Our starting design is a helical minibinder of 94 residues, set against subunit Rpo8 of the DNA-directed RNA polymerase from Thermoprotei. The structures are predicted, and every effect we discuss rests on a computed assessment of the interface, not on measurement.

The binder starts as: NSSKLNMSLEMQVDLFKIALDIIRKGKIDDEEFEEIADKLMKKHRKELEKNPENMPFVDAILGLVYRIKKGEYKEELKDLEELYEELLKKLEAQ

The target is: MSALDQSMGSPVGSEKTLYSRTSGYLEVRGKVTEVAKSLIPNVTIYSIDCGDIKIKFDVQSKLVRLNSGDEVVVTISKNMPNYERGVDFVAWGYVISLKQGESLFKMVISLWGYIVIVEATKQEFLYGFNFMDKVYFKISSKPNTSAGT

The two are predicted to dock like this:
Amino acid sequence: MSALDQSMGSPVGSEKTLYSRTSGYLEVRGKVTEVAKSLIPNVTIYSIDCGDIKIKFDVQSKLVRLNSGDEVVVTISKNMPNYERGVDFVAWGYVISLKQGESLFKMVISLWGYIVIVEATKQEFLYGFNFMDKVYFKISSKPNTSAGT
Amino acid sequence: NSSKLNMSLEMQVDLFKIALDIIRKGKIDDEEFEEIADKLMKKHRKELEKNPENMPFVDAILGLVYRIKKGEYKEELKDLEELYEELLKKLEAQ
């Protein structure tokens, strides 16, 4: 009942939260809830609600253009993920903090000074990520659970 | 293995101490920021030459510091302080 059951005919992005995780790999579907300008020129800050996971990240404005309400798939992986050139945004950086915060479990990634904050309600979503790990961060504007096939 | 950084505890402690010193300083311009970063890199030059992948991690930390100085991600300061204290205790226990 694995990959063959991926599409069940439900509207994509309605109340479903899609998770795919193994050690050092997290892939989640979410909705952009906020788009804000950074204090740094030409940088946009996005907030993404993925249900049990909330992601805040910034990026050069020209590299990612999302609107509030857009559905996205976020991938965080210790290994280079599959991606589509010209469509997906992919960058790499390092895990610079892993803490139990007020939101339970928090991971902070720095992509050469562009920050990704991942907050999860369950430790298992962050399993296999450690301080000083090299990680890749990917944003896709289309459902990406089958993109690696 | 190659996915894990090989950075000495001494360099980690120095990096996070400098990060906190920069955040706690008053106004600091880009030139002062670069001078502090250069001193760190000069002190650990041989380690950086042996392990060039350590430099992107240094940049990752200093990148967060820059954002905090600009007034963003200020809530991350407490986590940096706690990590520095943990690293320092580990170094002193050697």

The binder's third helix lies across the target's Y94, I96 and I115, while its L5, F16 and F57 gather around target F131 and M132. Binder R67 and E72 reach the target loop from S38 to I40, and acidic residues on the fourth helix face target K99 and K106. Each step mutates the best binder so far, which we call the reference.

We begin with L5Y+P56M+G71S+E72R, which is predicted to disfavor binding strongly. Binder L5 and P56 normally rest against target Y94, and E72 hydrogen-bonds to target S38 and L39. The variant has no reliable pose, so we cannot tell which change matters.

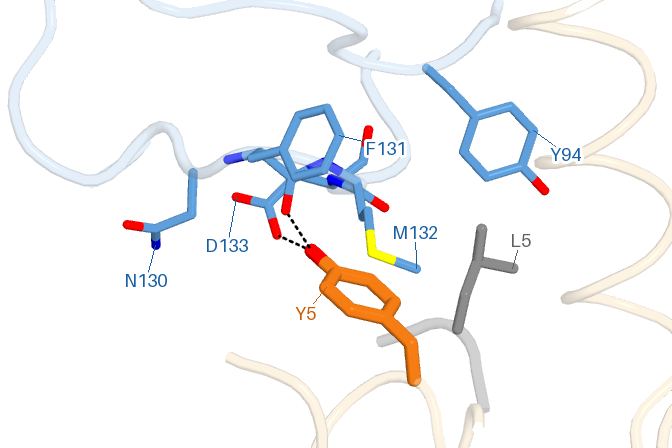
L5Y near target Y94 and M132, with the old side chain gray, the new one orange and target residues blue. Dashes in these pictures mark polar contacts in a single prediction; the discussion ignores those that don't recur across predictions.

With D59N+R67H+D79N+E82D, predicted affinity sinks below the reference. Binder H67 keeps a hydrogen bond to target D58, but loses arginine's salt bridge there and its bond to target S38. Binder N79 likewise gives up a salt bridge to target K106. Losing these charge pairs is a plausible cost.

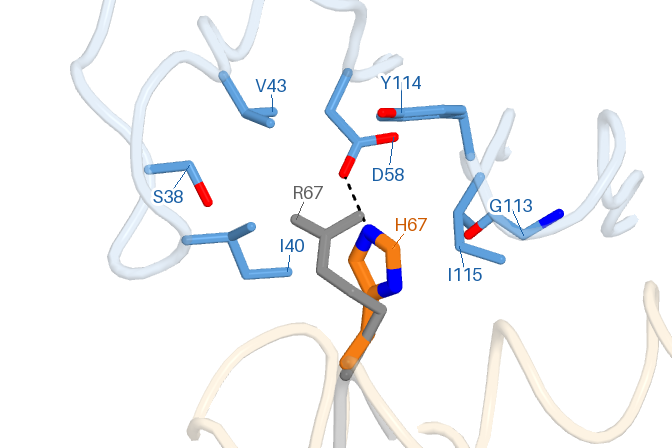
R67H among target S38, I40, D58 and G113.

It would seem that E72Y+D79Q leaves predicted affinity far lower. Both mutations remove a binder carboxylate, one bonded to the target's S38 loop and one paired with target K106. No dependable pose shows what the replacements do.

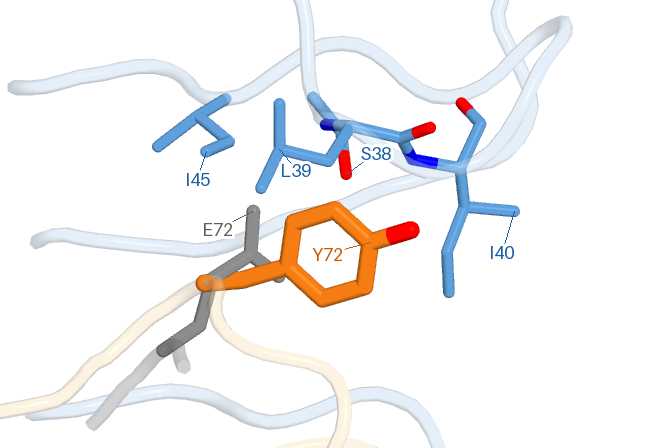
E72Y beside target S38, L39 and I40.

Applied to the reference, Q12E+E76R heavily disfavors binding in the model. Binder Q12 lies against target M132, and E76 pairs with target K106. An arginine there might repel that lysine, but the pose is too uncertain to say.

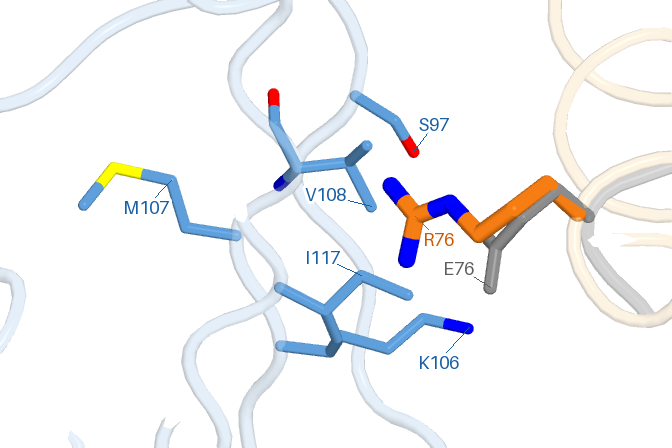
E76R, overlaid on the earlier design's pose, near target K106, V108 and I117.

The F16Y+E76L variant's computed affinity rises above the reference. Binder Y16 keeps its ring against target F131, and its hydroxyl reaches the backbone of target I96. Binder L76 trades the K106 salt bridge for contact with target V108 and I117, branched hydrocarbons that suit leucine. Binder E75 also pairs with target K56. Either mutation could be responsible, and both go into the new reference.

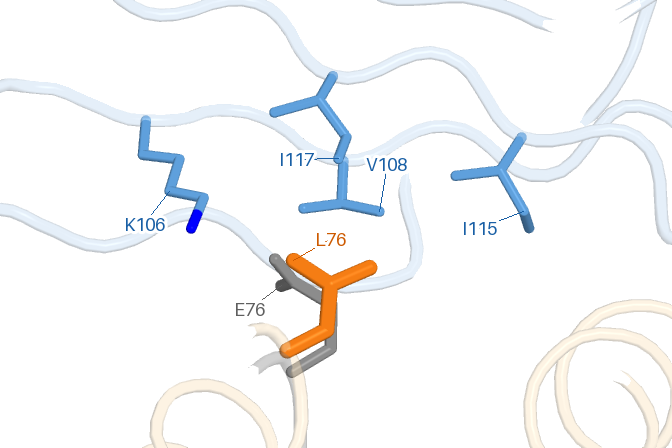
E76L among target K106, V108 and I117.

Next, L5H+D79E leaves expected affinity lower. Binder H5 still meets target Y94 and M132, and E79 still pairs with target K106. The contacts offer no clear explanation.

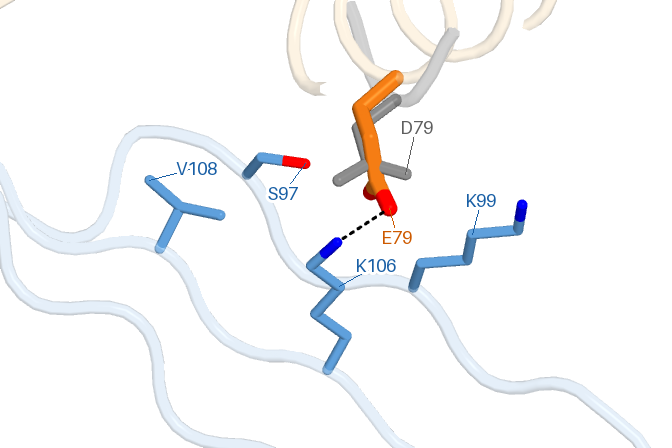
D79E near target K99 and K106.

Y16M+L76M+D79Y+L83S is predicted to weaken binding greatly. Binder M16 cannot hydrogen-bond to target I96 as tyrosine does, and M76 only grazes target V108 and I117. Binder Y79 reduces the salt bridge with target K106 to a hydrogen bond, while little S83 lets go of target F131. The losses probably add up.

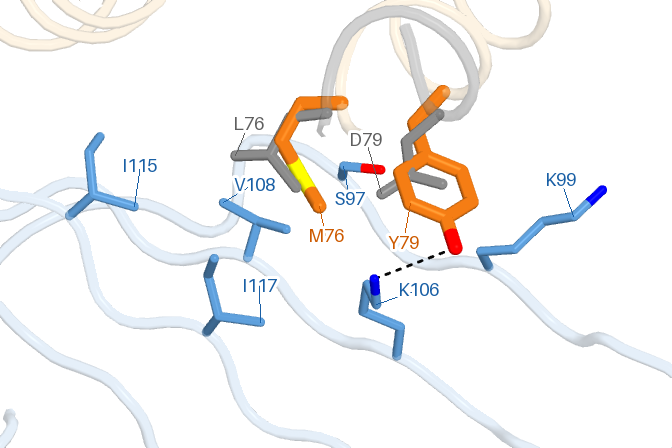
D79Y and L76M near target K106, V108 and I117.

With E72D+L83Q, modelled affinity stays about level with the reference. The shorter binder D72 keeps its bond to target S38 but loses target L39. Binder Q83 still lies against target F131 and adds a bond to the backbone of target L98. Gain and loss may balance, and the reference stands.

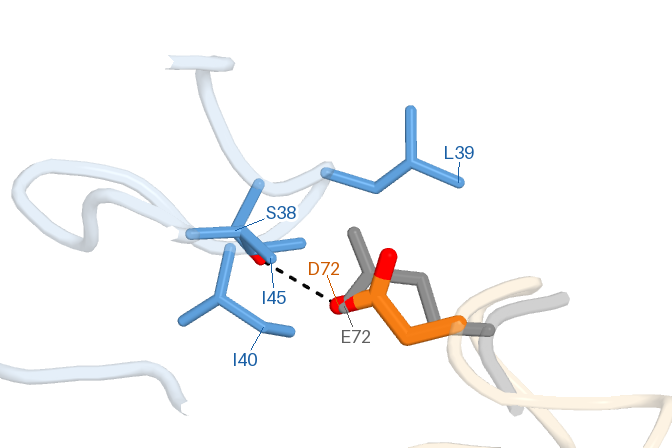
E72D beside target S38 and L39.

E53L+L83Q, too, appears to leave predicted affinity where it was. Binder position 53 only brushes target Y94 with either side chain, and Q83 repeats its contacts. Glutamine thus seems a tolerable substitute for leucine, though we do not keep it.

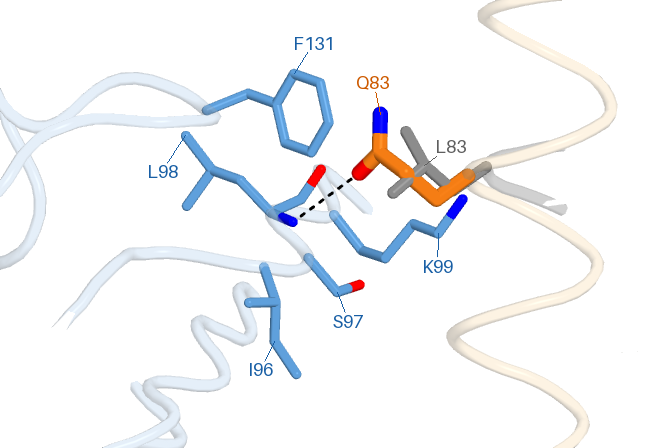
L83Q near target L98 and F131.

L5R+R67F sharply disfavors binding in the prediction. Phenylalanine cannot supply the salt bridge to target D58 or the hydrogen bonds of binder R67, and R5 brings charge to where leucine meets target Y94 and M132. Both are plausible costs, but there is no trustworthy pose to check.

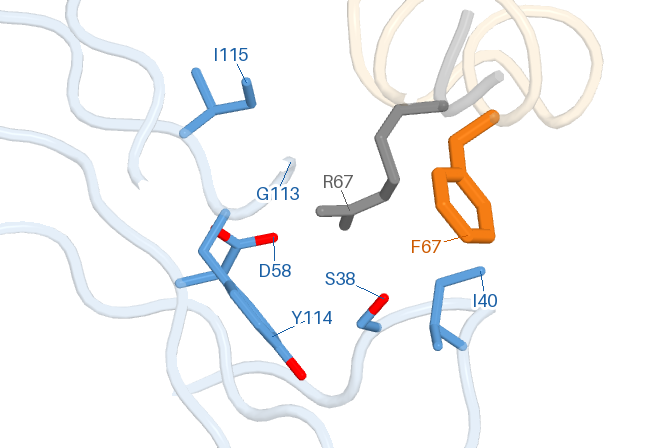
R67F, overlaid on the earlier design's pose, near target S38, D58 and G113.

For Q12E+E72V, computed affinity falls below the reference. Binder E12 stays against target M132, now bearing a charge. Binder V72 touches target L39 but has no polar side chain to bond with, and R67 also loses its bond to target S38. A looser hold on that loop may explain the drop.

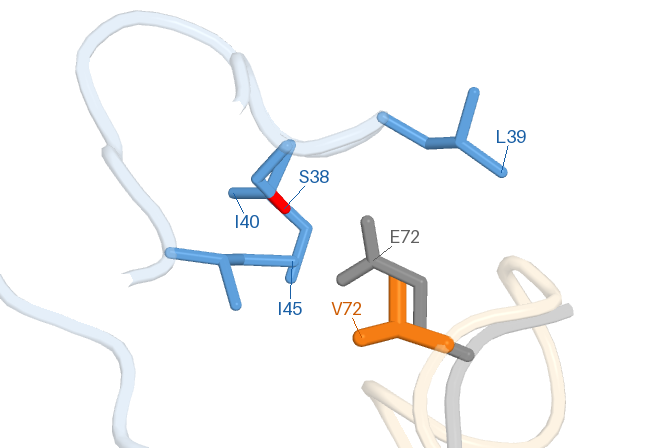
E72V beside target S38 and L39.

It would seem that Y66L+Y73F+L76I+L87E leaves modelled affinity much lower. Binder L66 slips away from target I40, and charged E87 from target F131. Binder F73 loses the hydroxyl bond to target D58, while I76 keeps leucine's partners. Binder Y16 and R67 lose hydrogen bonds too, so the disturbance looks widespread.

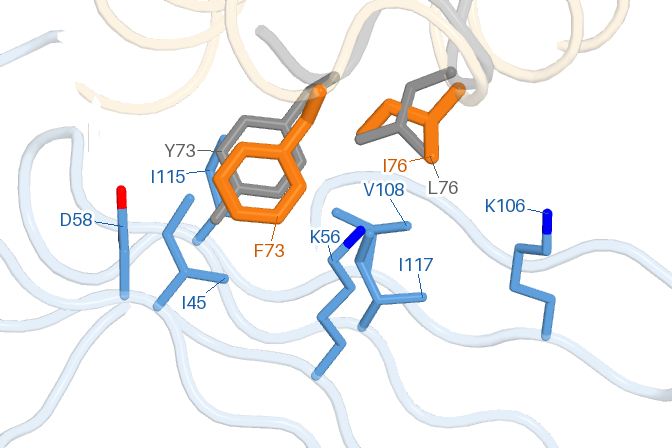
Y73F and L76I near target D58, V108 and I117.

Applied to the reference, L5F+F57Y+D79E+L87H is expected to disfavor binding. Binder F5 and Y57 both lose target Y94, and H87 leaves target F131. Binder Y16 loses its contacts as well. E79 now bridges target K99 and K106, apparently too little to offset a disrupted hydrophobic cluster.

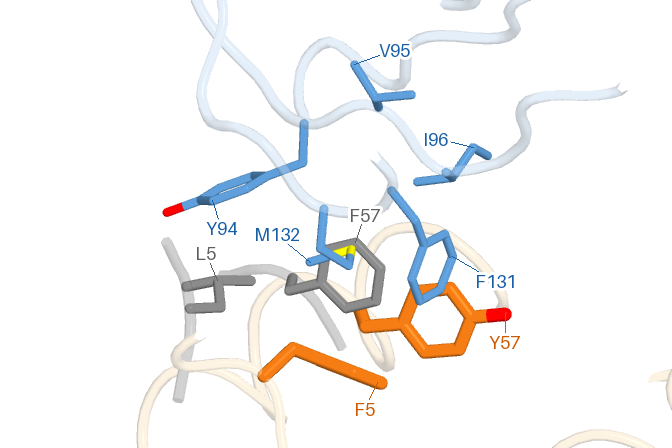
F57Y and L5F near target Y94, F131 and M132.

The E53D+F57L variant's predicted affinity drops below the reference. Binder position 53 remains marginal. Binder L57 keeps target Y94 and M132 but no longer reaches I96 or F131, which suggests that spanning this patch takes phenylalanine's broad ring.

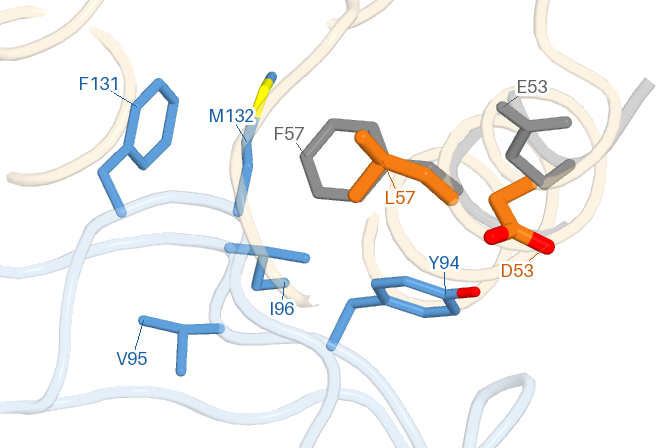
F57L and E53D near target Y94, I96 and F131.

R67K+E75A leaves expected affinity lower. Binder K67 preserves the salt bridge to target D58 but misses target S38, perhaps because lysine lacks arginine's spread of hydrogen-bond donors. Binder A75 forfeits the salt bridge to target K56, so either loss could matter.

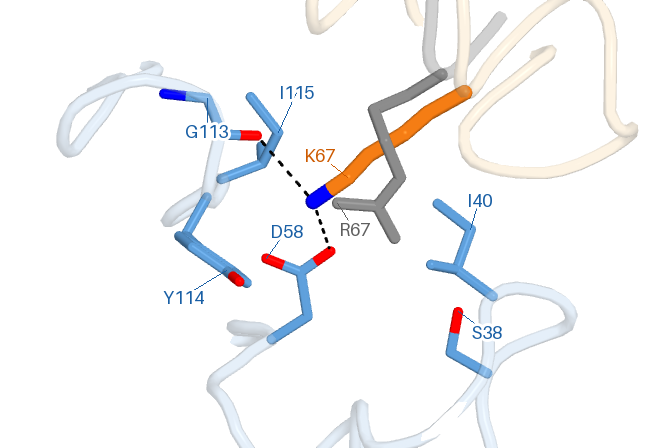
R67K among target S38, D58 and G113.

P56G+I61V+E72D+K78E is predicted to favor binding. Binder G56 largely withdraws from target Y94 and W112, while D59 and A60 settle against W112 and Y94 respectively. Removing proline may let the helix sit closer. Binder V61 keeps target I96, and E78 makes no lasting contact. This time binder D72 bonds to both target S38 and L39, and no longer lies near the like-charged target D58. No mutation can take sole credit, and all four enter the reference.

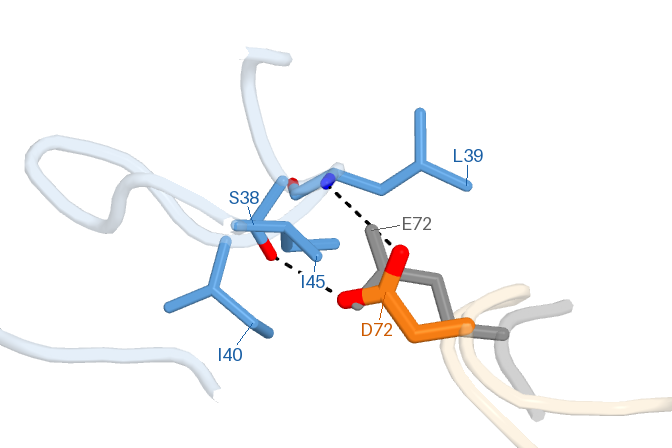
E72D beside target S38, L39 and I40.

With G56F+Y73F, computed affinity stays roughly level, and the reference is unchanged. Binder F56 lays a ring against target Y94 and W112. Binder F73 keeps its packing, including target I115 and I117, but cannot hydrogen-bond to target D58. The effects may cancel, or both may be small.

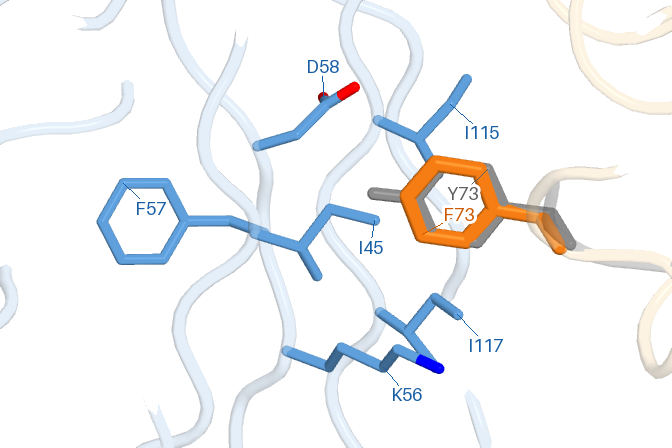
Y73F near target D58, I115 and I117.

S2P+D72E seems to leave predicted affinity about where it was, so neither mutation is kept. Binder position 2 stays off the target. Binder E72 keeps the loop hydrogen bonds and regains packing on target L39, but again approaches target D58. This suggests that shortening residue 72 was not the main source of the earlier gain.

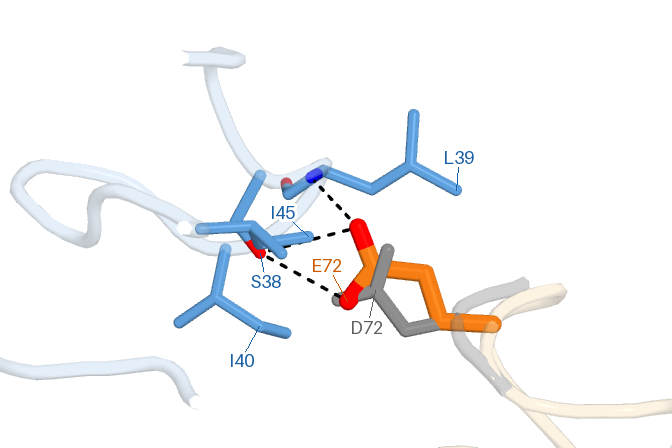
D72E beside target S38 and L39.

Our best design therefore carries F16Y+P56G+I61V+E72D+E76L+K78E. It has a confidently modelled interface and is predicted to bind far better than the start.

Its sequence is: NSSKLNMSLEMQVDLYKIALDIIRKGKIDDEEFEEIADKLMKKHRKELEKNPENMGFVDAVLGLVYRIKKGDYKELLEDLEELYEELLKKLEAQ

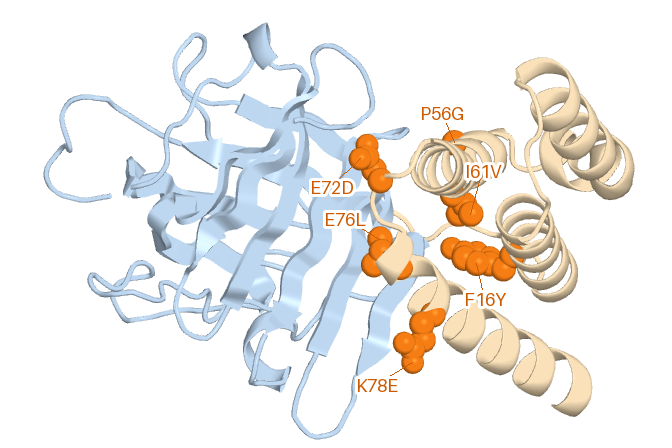
The final complex, with the target pale blue, the binder pale orange and side chains that differ from the start as orange spheres.

So what does this target want? Remembering that mutations were always tried in groups, the predictions favor hydrophobic coverage of its Y94, I96, F131 and M132, with binder L5, F57 and L87, and a tyrosine at 16 that also bonds to the target backbone. They favor leucine at binder 76 against target V108 and I117, and an aromatic ring at 73 against target I115 and I117.

Around that core, they favor arginine at binder 67 to link target S38, D58 and G113, either aspartate or glutamate at 72 for the S38 loop, and acids at 75, 79 and 82 facing the target's lysines. Binder 56 accepts glycine or phenylalanine, and 83 accepts leucine or glutamine. The changes to avoid, on these predictions, are replacing binder R67 or F57, removing the acid at 72 or 79, and putting charge against the target's F131 and M132.